# Reading substitutions in a minibinder for PhnG

The target, phosphonate C-P lyase system protein PhnG from Rhodospirillaceae bacterium: MNNSPFKYPLETKKRQEWLSIISKSPTDLVSKLWASFPNKPTWNHLRSPEIGMVMVRGKAGGGGAGFNIGEMTVTRAAIRLQNGIAGIGYVRGRSKDHAEICAVLDAMLQDNTKYKEAERLVIEPLRKCLNEGNKKKSRKSANTKVEFFTMTRGD

The starting design, an 86-residue minibinder: SLEPFSPEEALLAALTIISLLNDDDDDDLDEDKEEMMENPQKYSASSAEEAEEIAERLEREAEEAGEPIIYVIFYFPETNEWIIAR

Here is the predicted structure of the unmutated complex.
């Protein structure tokens, strides 16, 4: 058995990329790609999916204290595959399934025997959609506007 | 659940959300990640007031070092966890 999950620090940068891609992708698309994934592993929860919040801070300039300017709902999960590799999920919104899928994919992407299939069947399609459809670039209204064009599942 | 959160897991989770808030093109947090992972208790609090105080101190230290940074406060109601990260 090889024990070659990715190692830091280079692997940390790749891990951040796939976590970001999965977390930013629409929940319905992530769920569809996951539902079609063949030969899913089994896993146990290290942390059951749990909803929390993020408080966004800003400064008025001039060296004053920071202050909260907004809140965002987030969901986190952590799992361990049967082979012992752990993964984490941390997504915007309240979707416990999205967070769990993110965690399972994170663990699979760290496993040399599963990496290529997870990348090809899930991460690449997600990356492509993010690159083509969501390159608005500005963060000005991205967090506050729901686009009816792609409204397939919300909350 | 079987295991406590590791500092690495908490850091990676926070960094994922921070990329959603700031900029999704570039993540230059490798040195900061390493420091946070080595010192996780510096980045956790037991109340909102303590979390704000930590964030303000860290922002002040960053300004004094010449590189202003805004820190994000994470709150998980079910566990009453407050985590501060950038």
């Amino acid at each position: 058995m090889n024990n070659s999950p990715f190692k830091y620090p280079l692997e940390t940068k790749k891990r951040q990329e796939w976590l970001s891609i999965i977390s930013k992708s629409p929940t319905d698309l992530v769920s569809k790609l996951w539902a079609s994934f063949p030969n899913k592993p089994t896993w146990n929860h290290l942390r059951s999916p749990e909803i929390g919040m993020v408080m966004v801070r800003g400064k008025a300039g001039g060296g004053g204290a920071g202050f909260n300017i907004g809140e965002m709902t987030v969901t986190r999960a952590a799992i361990r595959l049967q082979n012992g590799i752990a993964g984490i999920g941390y997504v915007r919104g309240r979707s416990k399934d999205h967070a769990e899928i993110c965690a399972v994919l994170d663990a699979m992407l760290q496993d040399n025997t599963k990496y290529k299939e997870a990348e090809r069947l899930v991460i690449e399609p997600l990356r492509k959609c993010l690159n083509e459809g969501n390159k608005k670039k500005s963060r000005k209204s991205a967090n506050t506007k729901v686009e009816f064009f792609t409204m397939t599942r919300g909350d | 659940s079987l295991e406590p959160f590791s500092p690495e897991e908490a850091l990676l989770a926070a960094l994922t959300i921070i990329s959603l808030l700031n900029d999704d093109d570039d993540d230059d947090l490798d040195e900061d990640k390493e420091e946070m992972m080595e010192n996780p208790q510096k980045y956790s609090a037991s109340s909102a007031e303590e979390a704000e105080e930590i964030a303000e101190r860290l922002e002040r230290e960053a300004e004094e070092a010449g590189e202003p940074i805004i820190y994000v406060i994470f709150y998980f109601p079910e566990t009453n966890e407050w985590i501060i990260a950038r």

The site spans a helix and several strands of the target. The binder's first helix lies against both, and its first strand pairs with the target's strand around M53 and M55. All structures and outcomes here are computed, not measured, and may be mistaken.

Each variant is made from, and compared with, the working design, meaning the best so far. Substitutions always refer to the binder.

## F5I

Binder F5, in the N-terminal loop, rests against target R47, R76 and A78. What happens when isoleucine replaces the ring?

Predicted binding is unchanged, and F5 stays. I5 touches target A78 and I88 but neither arginine, so one set of hydrophobic contacts seems to substitute for another.

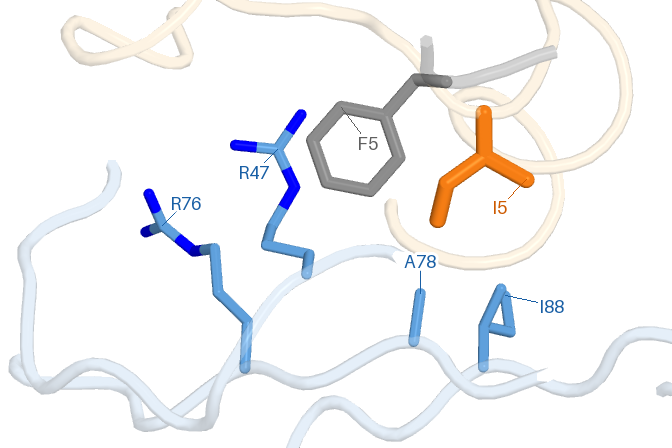
F5I, with the old side chain in gray, the new one in orange, and target R47, R76, A78 and I88 in blue. Each close-up shows one of several predicted models, with close polar atoms joined by dashes; the text goes by what most predictions agree on, which may be fewer bonds.

## L20V + E81Y

Binder L20, in helix 1, touches target K24, while E81, in strand 2, forms a salt bridge with target R76. How does the design fare with both replaced?

The modelled interaction is about as strong as before, and neither substitution is kept. V20 meets target S23, K24 and R92, while Y81 has no lasting partner. The binder repositions, losing T79's hydrogen bond to target R76 but gaining a salt bridge from E34 to target K13. Gains may offset losses.

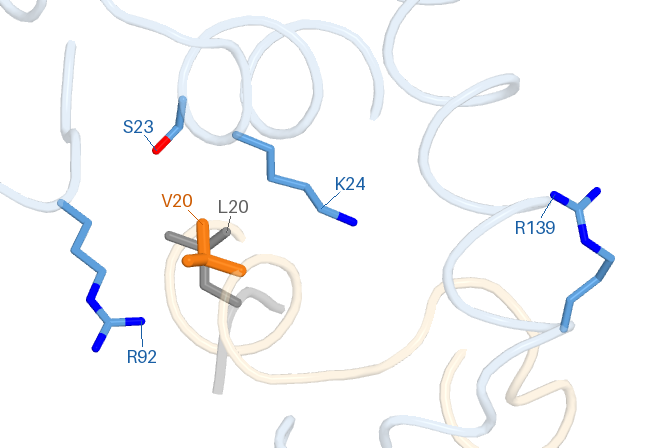
L20V with target S23, K24, R92 and R139.

## E3T

Binder E3, in the N-terminal loop, has no regular contact with the target. Does a small, uncharged threonine make a difference?

By the model, binding is no more or less likely, so E3 remains. T3 forms a backbone hydrogen bond with target R47, but an extra contact need not mean a better design.

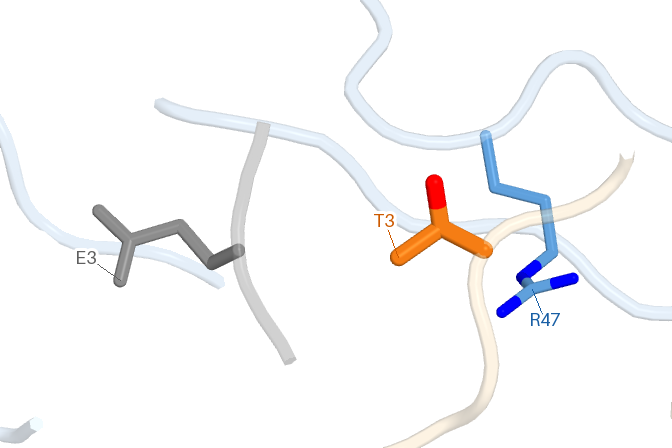
E3T near target R47, with the old binder superimposed on the new pose.

## A13G

Binder A13, in helix 1, sits against target Y90. What follows from removing its methyl group?

Predicted binding is improved, and A13G enters the working design. G13 only grazes target Y90, the binder settles differently, and its L21 reaches target F148. Glycine usually destabilizes a helix, but here the freed space may let the helix seat better.

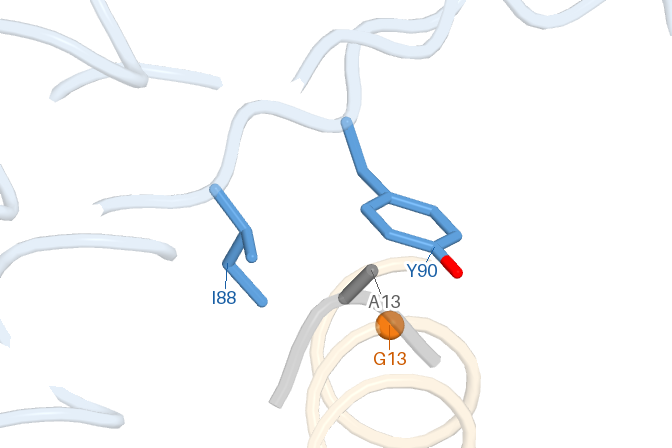
A13G with target I88 and Y90.

## F74K

Binder F74, in strand 1, lies against target V54 and V56. What does lysine do here?

The modelled interaction gets much weaker, and F74 is retained. No reliable bound arrangement emerges. Lysine probably puts a charge on a hydrophobic patch with nothing to neutralize it, just where the two proteins' strands pair.

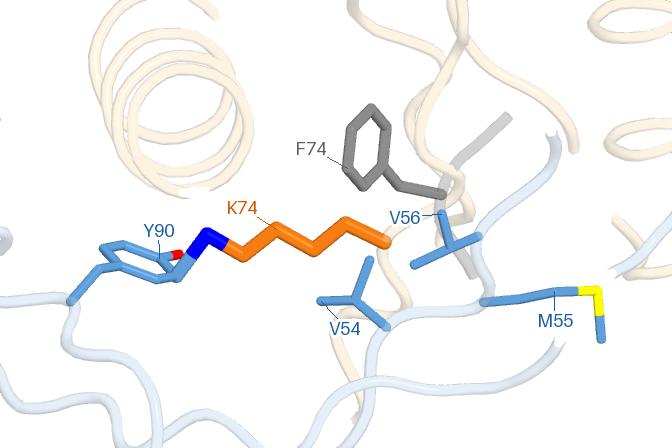
F74K with target V54, M55, V56 and Y90.

## S1Q

Binder S1, at the chain's tip, has no consistent target partner. Does the longer glutamine matter?

Predicted binding holds level, leaving the working design as it is. Although the binder's placement changes, Q1 finds no partner either, as might be expected of a loose terminus.

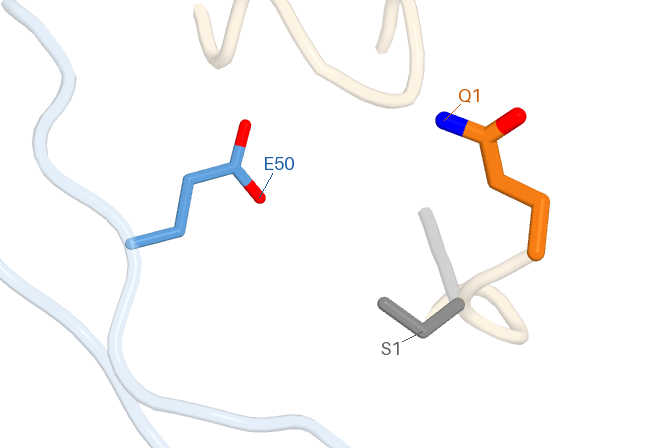
S1Q with target E50.

## F76M

Binder F76, in strand 1, nestles among target V54, R76 and Y90. How does methionine, another hydrophobic residue, compare?

The variant is far less likely to bind, by the model, and is dropped. The complex cannot be placed with confidence. Hydrophobicity alone seems insufficient: a flat, rigid ring may fit against the tyrosine and arginine in a way that a flexible chain cannot.

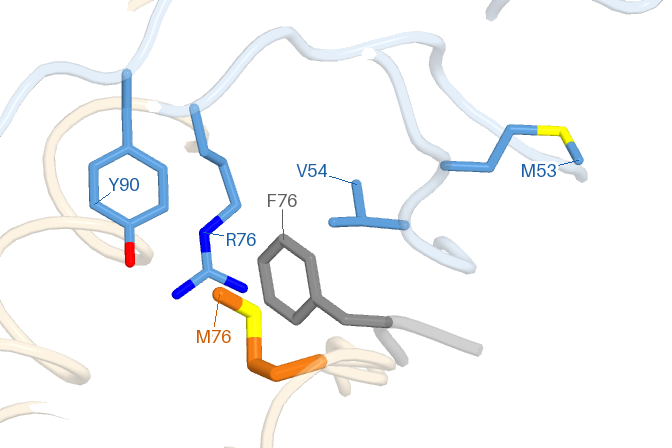
F76M with target M53, V54, R76 and Y90.

## E81S

Binder E81, in strand 2, still pairs with the charge of target R76. What is the effect of serine?

Predicted binding is reduced, so E81 stays. S81 makes no persistent contact, and although binder E78 takes up a salt bridge with target R76, that apparently falls short. The original bridge probably helps, yet L20V + E81Y lost it at no net cost, perhaps because other contacts compensated.

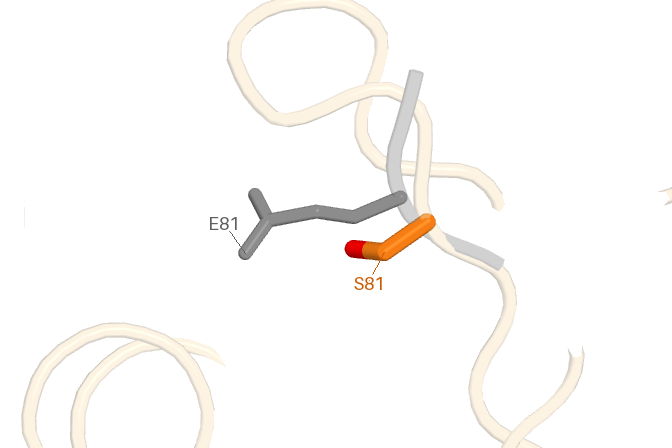
E81S, with the old binder superimposed on the new pose and no target residue near enough to show.

## L2K

Binder L2, in the N-terminal loop, touches target E50. What comes of putting a positive charge here?

The modelled interaction is essentially the same, and L2 is kept. K2 forms no salt bridge and loses the contact, while the binder moves and its E78 approaches the like-charged target E50. Opposite charges on an exposed loop need not pair.

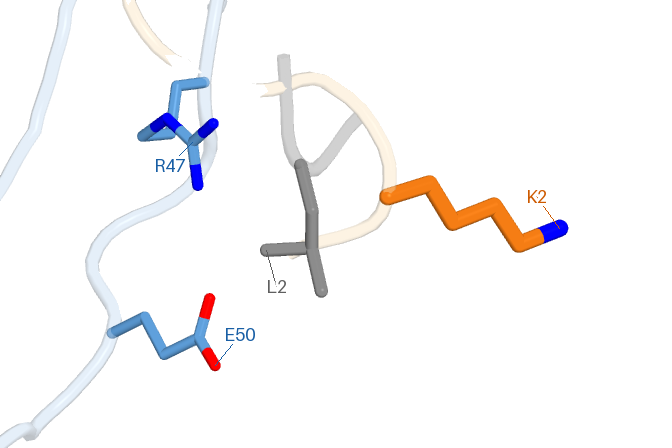
L2K with target R47 and E50.

## D27G

Binder D27, in the acidic loop after helix 1, makes no sustained target contact. What does glycine change?

The design becomes more likely to bind, by the model, and D27G is carried forward. G27 has no partner either, and binder D30 loses its contact with target K13. The contacts do not explain the gain; a more flexible loop or less crowding of negative charges might.

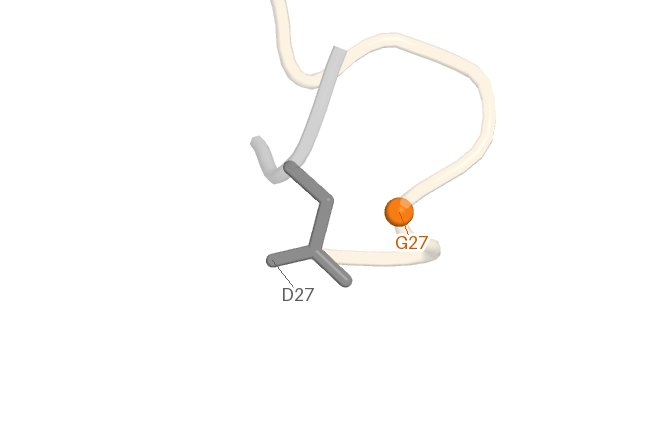
D27G, with the old binder superimposed on the new pose and no target residue within drawing range.

## P68D

Binder P68, in the loop before strand 1, has no stable hold on the target. How does aspartate fare?

Predicted binding hardly moves, and the substitution is set aside. D68 is likewise unengaged, and a new contact between binder E52 and target R57 brings no evident benefit.

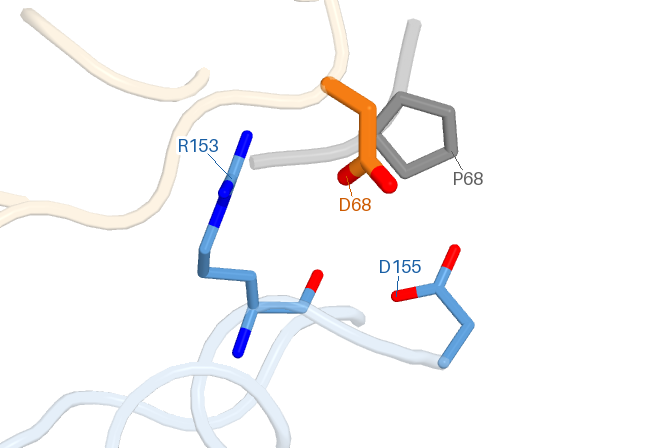
P68D with target R153 and D155.

## D26V + E34Q

Binder D26, in the acidic loop, has no regular partner, and E34, in helix 2, brushes target P9 and K13. What happens when both charges go?

The modelled interaction gets stronger, and both substitutions join the working design. V26 skims target S20 and K24, Q34 rests on target P9, and binder L29 meets target Q16. Trimming the binder's dense negative charge may help it settle, but neither substitution can be credited alone.

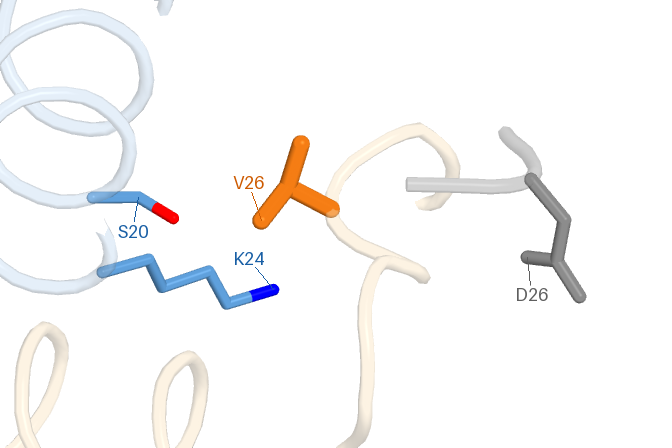
D26V near target S20 and K24, with the old binder superimposed on the new pose.

## F5M + D24E

Binder F5 now contacts target R47, R76, A77 and Y90, while D24, in the acidic loop, lightly touches target K24 and N134. What do methionine and glutamate do together?

Predicted binding is sharply reduced, and the pair is discarded. M5 contacts target R47, I88 and Y90, and E24 makes a backbone hydrogen bond with target K24. The binder shifts, gaining salt bridges to target K13 and R57 but losing contacts made by its L2, S19 and Q34. Since F5I was tolerated earlier, the missing ring cannot simply be blamed; either substitution, or both, could be responsible.

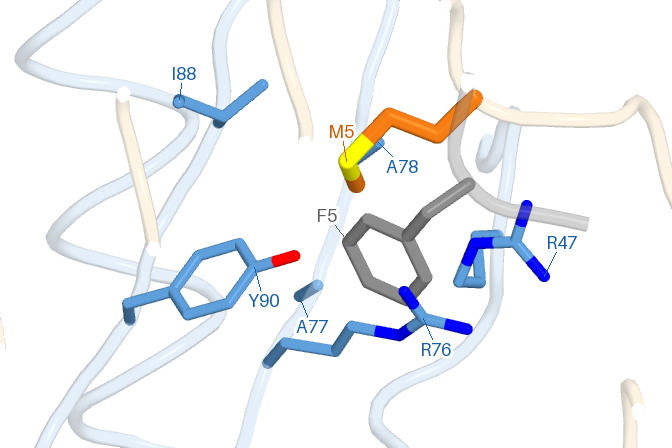
F5M with target R47, R76, A77, A78, I88 and Y90.

## P7R

Binder P7, at the start of helix 1, has no dependable target contact. What does arginine bring?

The modelled interaction gets weaker, so P7 remains. R7 finds no partner, and as the binder repositions, its E3 and F5 lose target R47 and its L2 loses target E50. Proline may be holding the neighboring loop in a useful shape.

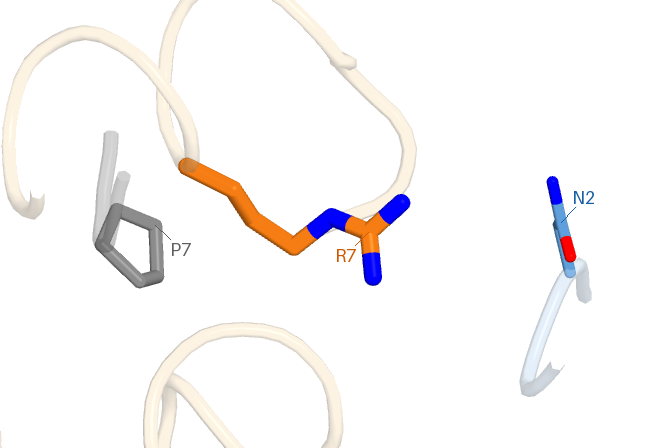
P7R with target N2.

## L12Y

Binder L12, in helix 1, contacts target R15, L19 and I88. How does the larger tyrosine fare?

Predicted binding is improved, and L12Y is adopted. Y12 gives up target I88 and lies along the target helix at T12, R15, Q16 and L19. Binder L21 also gains target V56, and binder D24 gains a backbone hydrogen bond with target K24. A broad ring with a polar tip plausibly suits this partly polar surface.

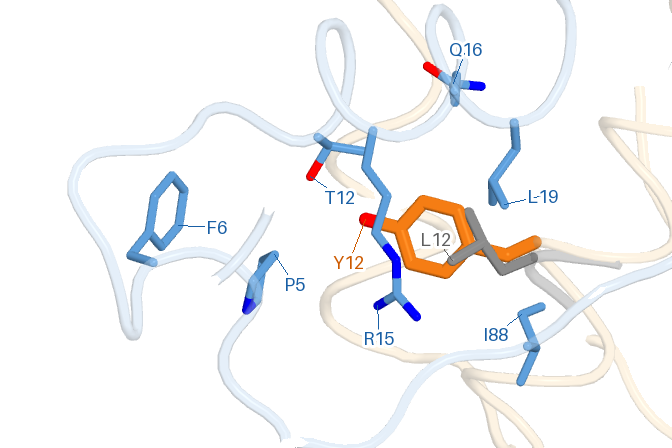
L12Y with target P5, F6, T12, R15, Q16, L19 and I88.

## What the predictions favor

The best design carries L12Y + A13G + D26V + D27G + E34Q. Its predicted binding is much improved over the start, and its interface is modelled with confidence.

Its sequence: SLEPFSPEEALYGALTIISLLNDDDVGDLDEDKQEMMENPQKYSASSAEEAEEIAERLEREAEEAGEPIIYVIFYFPETNEWIIAR

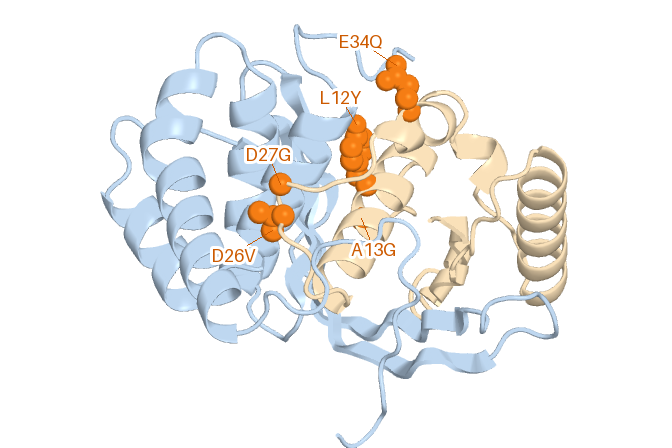
The final complex, with the target in pale blue, the binder in pale orange, and side chains that differ from the start as orange spheres.

The predictions favor a binder strand that pairs with the target backbone, through binder I73 and Y75, and presents aromatic rings: F74 over target V54 and V56, and F76 among target V54, R76 and Y90. On binder helix 1, they favor tyrosine at 12 against the target helix and glycine at 13 near target Y90. Binder I17 and L21 add hydrophobic contacts, though neither was varied. Position 5 accepts phenylalanine or isoleucine.

Acidic binder residues meet the target's arginines, E9 with R47, E52 with R57 and E81 with R76, of which only the last was probed. Around binder positions 26, 27 and 34, the model prefers less negative charge. Avoid lysine at 74, methionine at 76, serine at 81, arginine in place of P7, and the combination F5M + D24E.